Our starting point was a helical minibinder of 63 residues, set against a bacterial DUF2237 domain-containing protein.

The starting design: RSIYEKVYDVLAKRFGKDSKIVNFFLNFQELMGEEFTEEDLKVFKEMFPDYADELDILRPFVQ

The target: MADRNVLGGPLDPCGTEPLTGFYRDGCCSTGPQDLGRHTICGVVTAEFLAHQRSIGNDLSTPMPAYRFPGLVPGDRWCVTALNWLRAHEDGHACPVVLASTHEATLESVPLEVLRQYAVDVPDDLTDL

Predicted structure:
């Protein structure tokens, strides 16, 4: 099946500035080589960035060798599902874009947990 | 097996699968190319200078 999001629709792009995604295409696509499972499109916050640094995932410091500029609050990034879940368990998770979050995330993180942080919940979610 | 599965196995065996080194690898894998390079090894050593000599266990993978 082509890539689908956690809502059952086609996977939307996550972001390109900074460019994210395991395949460097702005999408939180995944495959057998993606050992980290970079499937959650997160809107990073200062709190999330500090938490990620504390567990060995410093997303704030530029890494010029990789053309990685470092993230600032508000940036979109395809974060690893287990590190996002760890942040949720520790009370520091960032908001997520469900339409841009790959369905494979559900193997590790239930939809009801992701929904608590969704920025793209429609005003009419009770409809149809 | 991909080169990254081999690198993961070596790092997890030496440092533990819950170590900061393994977590760094898993999270930043998306920024590495299809081959493991001398620049990748330098980044590891820069991020974990206390383990720089020990990180030479990755040198056989360097293209």
């Amino acid at each position: 099946m082509a890539d689908r999001n956690v809502l059952g629709g086609p996977l939307d792009p996550c972001g390109t500035e900074p460019l994210t995604g395991f395949y460097r295409d702005g999408c939180c696509s995944t495959g057998p080589q993606d050992l980290g499972r970079h499937t959650i499109c997160g809107v990073v916050t200062a709190e999330f960035l500090a938490h990620q640094r504390s567990i060995g995932n410093d997303l704030s410091t530029p890494m010029p060798a990789y053309r990685f500029p470092g993230l600032v609050p508000g940036d979109r990034w395809c974060v690893t599902a287990l590190n996002w879940l760890r942040a949720h368990e520790d009370g520091h998770a960032c908001p997520v874009v469900l339409a841009s979050t790959h369905e494979a995330t559900l193997e590790s993180v239930p939809l009801e947990v992701l929904r608590q942080y969704a920025v793209d919940v429609p005003d009419d979610l009770t409809d149809l | 097996r991909s080169i990254y599965e081999k690198v993961y196995d070596v790092l997890a065996k030496r440092f533990g699968k819950d170590s900061k080194i393994v977590n760094f690898f898993l999270n930043f894998q998306e920024l590495m190319g299809e081959e493991f390079t001398e620049e990748d090894l330098k980044v590891f050593k820069e991020m974990f200078p206390d383990y720089a000599d020990e990180l030479d266990i990755l040198r056989p993978f360097v293209q």

Every structure and binding effect here was predicted by computation, and none was measured.

The binder sat mainly on its second helix. There, Asn23 and Asn27 hydrogen-bonded to a patch around the target's Asn83, while Phe28 and Leu31 lay against a largely hydrophobic surface that included the target's Met63, Phe68 and Trp77. The binder's Gln29 and Glu30 met the target loops carrying Phe22, Leu35 and His38. On the flanks, the first helix touched the target's Leu35, and the third its Ala65 and Tyr66.

We'll compare each mutant with the best design up to that point, the reference, beginning with this one.

## Asn23Ser and Leu26Ala

The first mutant shortened two binder side chains. Asn23 had hydrogen-bonded to the target's Asn83 and Ile55 backbone; Leu26 had rested on target Leu35 and Gly36, its backbone bonded to His38. Incorporating Asn23Ser and Leu26Ala was predicted to reduce affinity. The mutant could not be placed reliably on the target, so contacts offered no explanation.

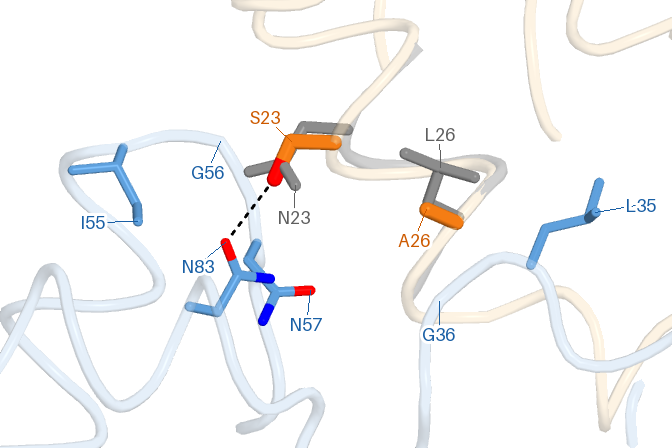
Asn23Ser and Leu26Ala, with old side chains in gray, new ones in orange, and target residues including Leu35, Ile55 and Asn83 in blue. In every panel, a dashed line is a polar contact in that particular model; the description keeps to bonds found in a majority of the models.

## Glu30Gly

The binder's Glu30 had lain against the target's Gly21, Phe22 and Trp77 and hydrogen-bonded to its His38. The computed verdict on Glu30Gly was improved binding. Glycine only grazed target Phe22, and binder Phe28 left target Asn57. Lost contacts hardly explain a gain, but perhaps burying a charge had cost more than the hydrogen bond repaid. This mutant became the reference.

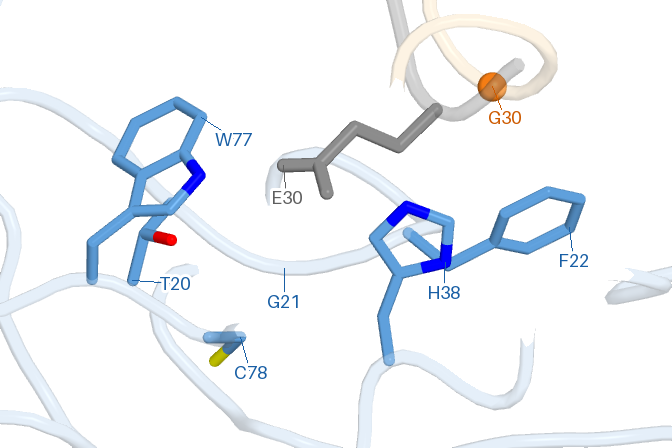
Glu30Gly beside the target's Phe22, His38 and Trp77.

## Leu26Asn and Gly30Ala

In that reference, Leu26 covered the target's Leu35 and Gly36, and Gly30 skimmed its Phe22. The modelled binding call for Leu26Asn with Gly30Ala was a loss. No trustworthy binding arrangement emerged, leaving open whether the polar amide, the added methyl group or both were responsible.

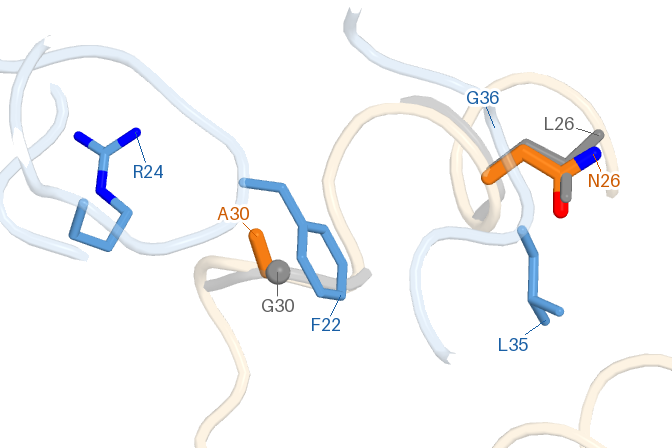
Leu26Asn and Gly30Ala near the target's Phe22, Leu35 and Gly36.

## Asn27Leu and Gly30Trp

The binder's Asn27 had hydrogen-bonded to the target's Asn57, Thr80 and Asn83, and through its backbone to His38; Gly30 had just reached target Phe22. Introduced together, Asn27Leu and Gly30Trp gave a predicted affinity that was severely compromised. The modelled complex was too uncertain to read. Removing a well-connected amide and inserting a bulky ring were both plausible causes.

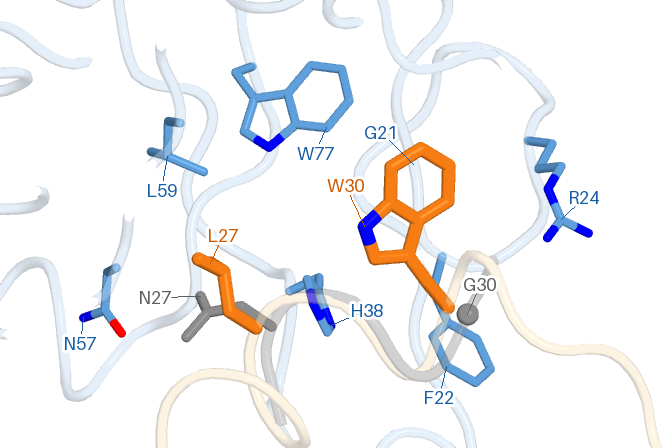
Asn27Leu and Gly30Trp among the target's Phe22, His38, Asn57 and Trp77.

## Asn23Leu

Now take Asn23 alone, with its hydrogen bonds to the target's Asn83 and Ile55 backbone. With Asn23Leu applied, binding was expected to go down. Leucine made only glancing contact with the target's Ile55, Asn57 and Asn83. Its side chain is similar in size to asparagine's but cannot hydrogen-bond, which suggested that polarity mattered here.

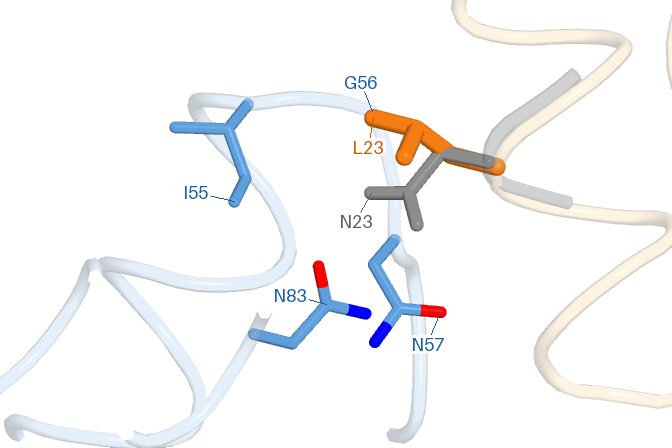
Asn23Leu facing the target's Ile55, Asn57 and Asn83.

## Gln29Val and Leu31Phe

The binder's Gln29 had touched the target's Phe22 and Leu35 and hydrogen-bonded to its backbone at Gln33 and Leu35. Leu31 had leaned on target Arg24, Tyr66 and Phe68. Incorporating Gln29Val and Leu31Phe lowered the predicted affinity. Valine scarcely reached target Phe22, phenylalanine met target Arg24, Tyr66 and Trp77, and binder Lys20 picked up target Ile55. The missing hydrogen bonds were a likely cost, though this pair alone could not settle that.

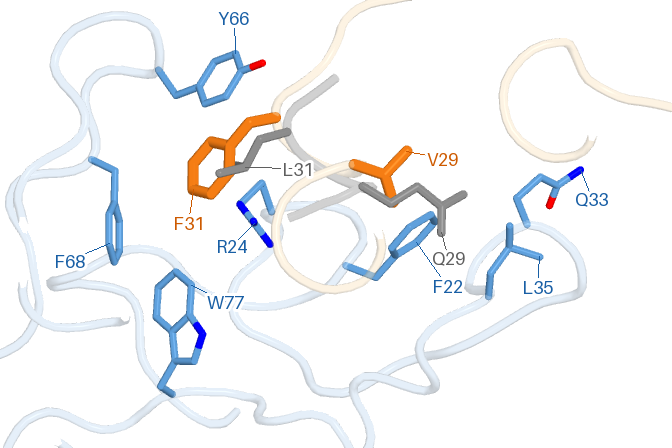
Gln29Val and Leu31Phe with the target's Phe22, Leu35, Tyr66 and Trp77.

## Phe28Trp and Gln29Thr

The binder's Phe28 had nestled against the target's Leu59, Met63 and Phe68, while Gln29 held the backbone of the target's Leu35 loop. For Phe28Trp with Gln29Thr, the predicted verdict was reduced binding. Tryptophan kept those partners and added target Trp77, but threonine merely brushed target Phe22 and Gln33. Contacts from elsewhere in the binder to the target's Leu35, Gly36 and Ala65 also disappeared. A looser hold on the loop, crowding by the larger ring, or both may have been to blame.

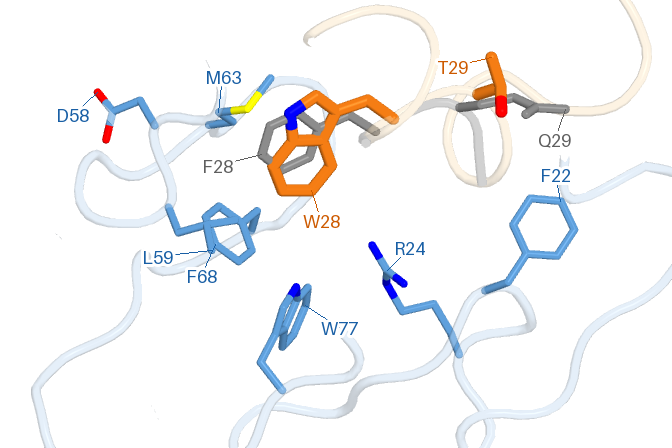
Phe28Trp and Gln29Thr near the target's Phe22, Leu59, Met63, Phe68 and Trp77.

## Asp40Val

Over on the third helix, Asp40 had hydrogen-bonded to the target's Tyr66. The computed call for Asp40Val was essentially no change in binding. Valine lay against that tyrosine and bonded to it through the backbone, and the binder's Phe24 and Phe28 now touched it too. Nonpolar contact may have replaced what the carboxylate supplied. The substitution was not carried forward.

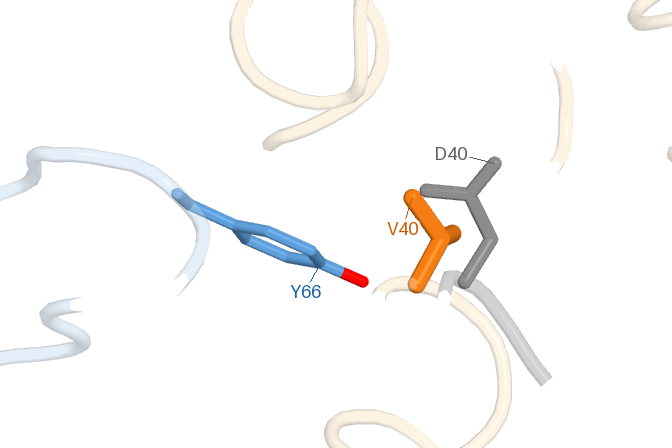
Asp40Val next to the target's Tyr66.

## Leu31Phe

The reference still carried only Glu30Gly, and its Leu31 sat against the target's Arg24, Tyr66 and Phe68. Introduced by itself, Leu31Phe gave an improved predicted affinity. Phenylalanine retained those neighbours and reached target Trp77, although binder Met32 lost target Tyr66. A broad, flat ring probably suited this aromatic cluster. The mutant became the reference, and it pointed to Gln29Val as the liability in the earlier pair.

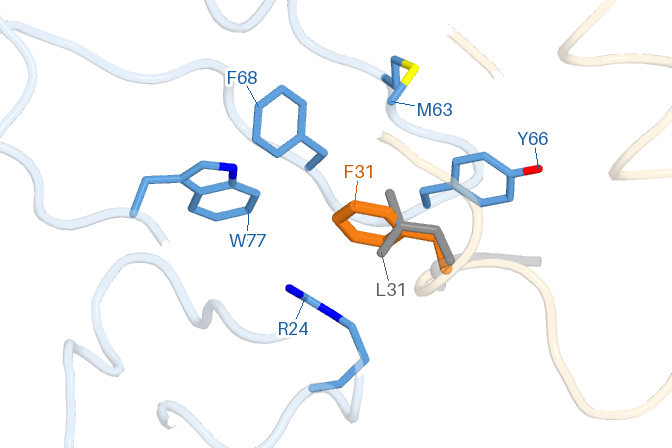
Leu31Phe among the target's Arg24, Tyr66, Phe68 and Trp77.

## Phe31Ile

Next, isoleucine replaced that new ring, which had spanned the target's Arg24, Tyr66, Phe68 and Trp77. When Phe31Ile was applied, modelled binding went down sharply. Isoleucine kept only target Arg24 and Tyr66. Other contacts shifted too, with binder Asn23 losing its bond to target Ile55 and the Asn27 backbone switching from target His38 to Arg24. The short, branched side chain seemed unable to reach across the cluster.

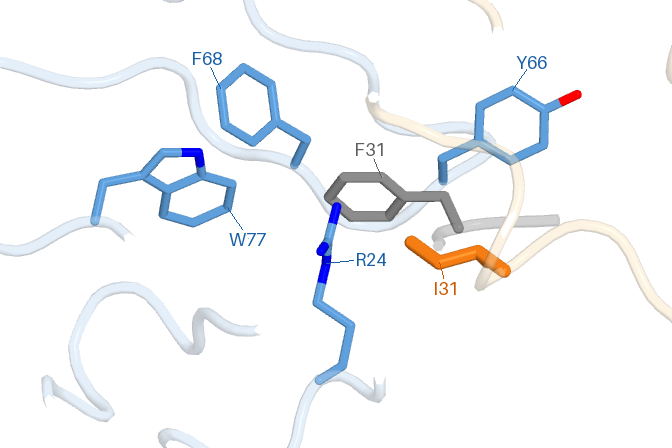
Phe31Ile beside the target's Arg24, Tyr66, Phe68 and Trp77.

## Tyr4Trp and Phe28Met

On the first helix, Tyr4 had only grazed the target's Leu35; Phe28 had pressed on target Leu59, Met63 and Phe68. The binding call for Tyr4Trp with Phe28Met was a predicted loss. Tryptophan stayed at the fringe, by target Gln33 and Leu35, and methionine retained only target Met63. Thinner packing at position 28 seemed the likelier cause, though the substitutions were not separated.

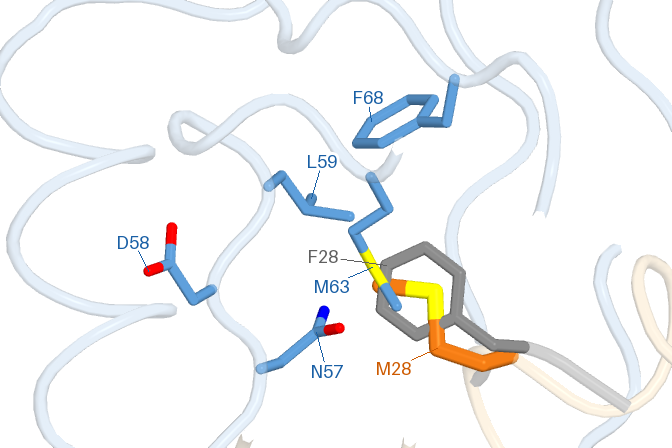
Phe28Met with the target's Leu59, Met63 and Phe68.

## Phe28Ser

Here Phe28, the binder's ring against target Leu59, Met63 and Phe68, changed alone. Incorporating Phe28Ser was expected to weaken affinity. Serine found no lasting partner on the target. Some contacts formed elsewhere, including a hydrogen bond from binder Gln29 to the target's Gly36 backbone, but they apparently could not make up for leaving a hydrophobic patch uncovered.

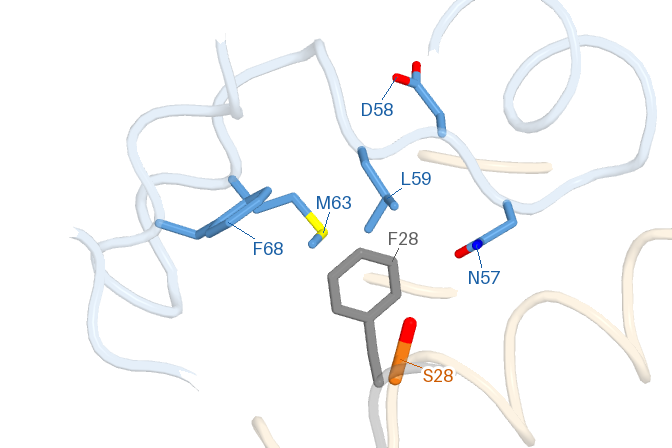
Phe28Ser opposite the target's Leu59, Met63 and Phe68.

## Gln29Arg

Let's return to Gln29, which lay against the target's Phe22 and Leu35 and bonded to its Gln33 and Leu35 backbone. The modelled verdict on Gln29Arg was weaker binding. Arginine touched only target Phe22, and binder Phe25 came away from target Leu35. Arginine is a good hydrogen-bond donor, but its length or charge probably fitted this loop poorly.

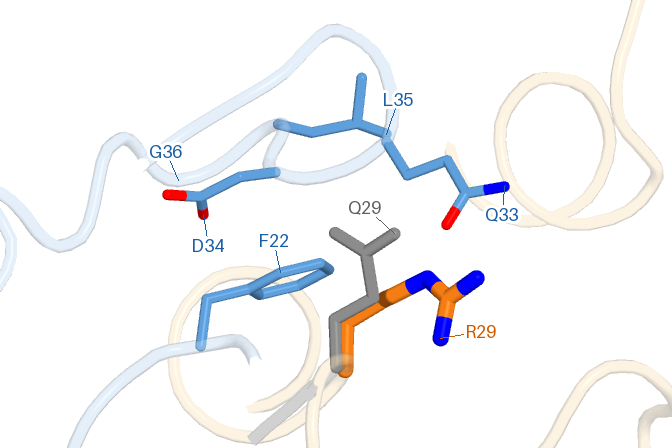
Gln29Arg by the target's Phe22, Gln33 and Leu35.

## Gln29His

Histidine then replaced the same glutamine, with its hold on the target's Phe22 and Leu35 loop. The call for Gln29His was roughly no change in predicted binding. Histidine contacted the target's Phe22, Asp34 and Leu35 and kept the bond to the Leu35 backbone, though binder Leu26 lost target Gly36. Preserving that bond may have distinguished it from valine, threonine and arginine. The reference kept glutamine.

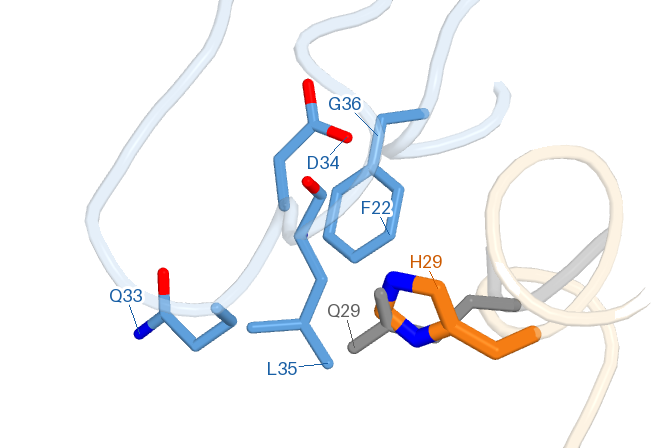
Gln29His alongside the target's Phe22, Asp34 and Leu35.

## Asn27Tyr

The binder's Asn27 had packed against and hydrogen-bonded to the target's Asn57, with a backbone bond to target His38. Introduced into the binder, Asn27Tyr left the computed affinity greatly compromised. Tyrosine kept the backbone bond and touched the target's Asn57, Leu59, Trp77, Val79 and Thr80. However, the bond to Asn57 vanished, as did binder Asn23's bond to target Asn83. Wider contact seemingly could not replace a compact polar network.

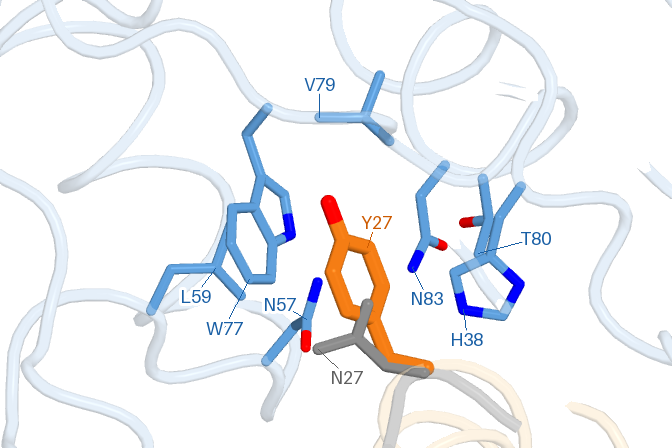
Asn27Tyr among the target's His38, Asn57, Trp77, Thr80 and Asn83.

## Tyr4Met and Met47Arg

This mutant changed both flanking helices, where Tyr4 had skimmed the target's Leu35 and Met47 had rested on its Met63. With Tyr4Met and Met47Arg applied, binding was predicted to go up. Met4 remained marginal. Arg47 lay against the target's Asp58 and Met63 and hydrogen-bonded to the target backbone at Asp58 and Thr61. Those bonds offered a plausible explanation, although neither substitution was tried alone. Both went into the new reference.

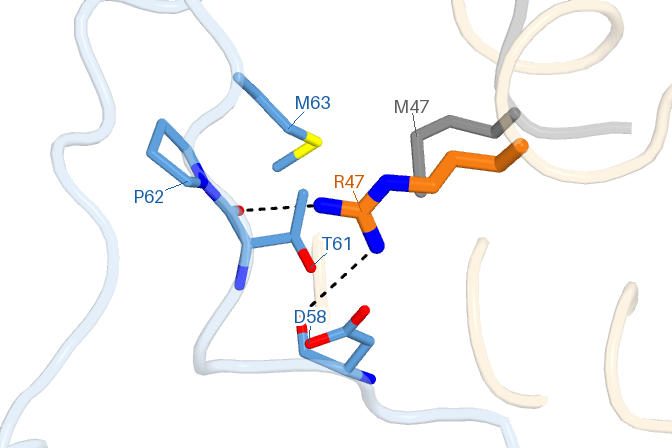
Met47Arg near the target's Asp58, Thr61 and Met63.

## Arg47Tyr

Tyrosine then took the place of Arg47, which had bonded to the target's Asp58 and Thr61 backbone. Incorporating Arg47Tyr reduced the modelled affinity. The ring still touched target Asp58 and Met63 but made no hydrogen bonds, suggesting that arginine's polar tip had contributed something packing did not.

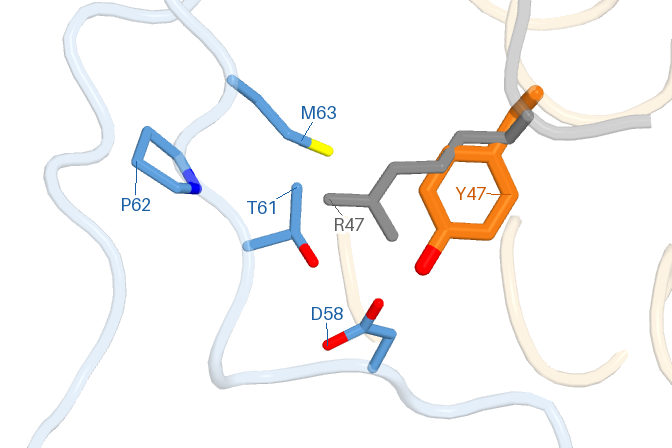
Arg47Tyr beside the target's Asp58, Thr61 and Met63.

## Arg47Trp

What about a larger ring in place of that arginine and its bonds to the target backbone? The verdict on Arg47Trp was a drop in predicted binding. Tryptophan spread over the target's Asp58, Thr61 and Met63, again without hydrogen bonds. This loop appeared to prefer a flexible donor, perhaps helped by a positive charge near Asp58.

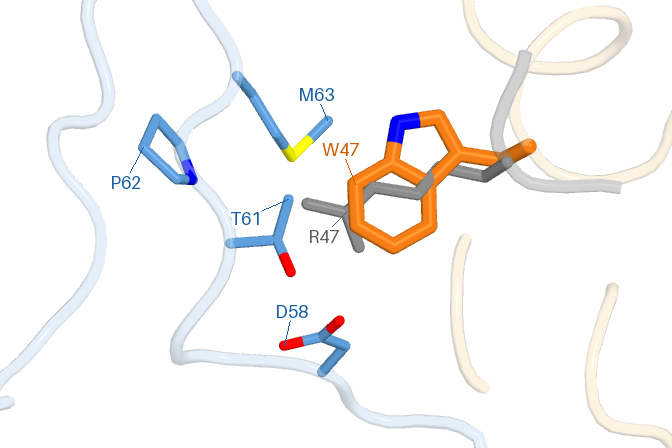
Arg47Trp with the target's Asp58, Thr61 and Met63.

## Phe28Leu and Phe31Met

The binder's Phe28 had covered target Leu59, Met63 and Phe68, and its Phe31 had met target Arg24, Tyr66, Phe68 and Trp77. The computed binding call for Phe28Leu with Phe31Met was a large loss. Leucine touched target Met63 and Tyr66, while methionine traded target Arg24 for Met63. Despite some new packing elsewhere, binder Asn23 and Asn27 lost their bonds to target Asn83, and Asn27 also released target Thr80. Together, the rings may have helped position the helix for those polar contacts.

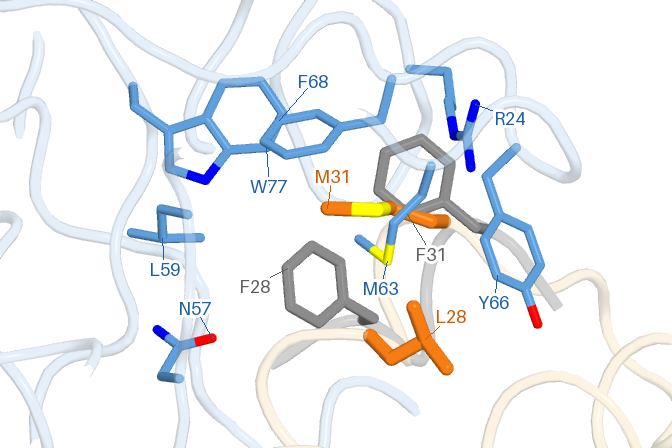
Phe28Leu and Phe31Met among the target's Leu59, Met63, Tyr66, Phe68 and Trp77.

## What this target wanted

The best design carried Tyr4Met, Glu30Gly, Leu31Phe and Met47Arg. It was predicted to bind far better than the starting design, and its interface was modelled with confidence.

Its sequence: RSIMEKVYDVLAKRFGKDSKIVNFFLNFQGFMGEEFTEEDLKVFKERFPDYADELDILRPFVQ

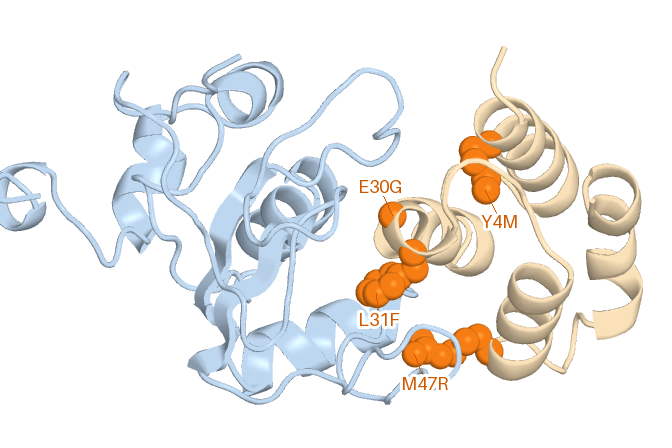
The whole final complex, with the target in pale blue, the binder in pale orange, and side chains that differ from the start as orange spheres.

So what should you take away? The predictions favored a second helix that combined aromatic packing with well-placed hydrogen bonds. Phenylalanines at binder positions 28 and 31 covered the target's Leu59, Met63, Tyr66, Phe68 and Trp77. Asparagines at 23 and 27 served the polar patch around target Asn57 and Asn83. Position 29 did best when it bonded to the target's Leu35 backbone, through glutamine or, about equally, histidine. At 30, glycine was preferred to glutamate.

On the third helix, the predictions favored arginine at 47, bonded to the target's loop backbone, while position 40 accepted aspartate or valine. Binder positions 4 and 26 were never changed alone, so their preferences remained uncertain, although Leu26 stayed against target Leu35 in the best design.

The predictions argued against giving up the rings at 28 and 31, and against replacing the hydrogen-bonding side chains at 23, 27, 29 or 47 with ones that only pack, even when the replacement touches more of the target.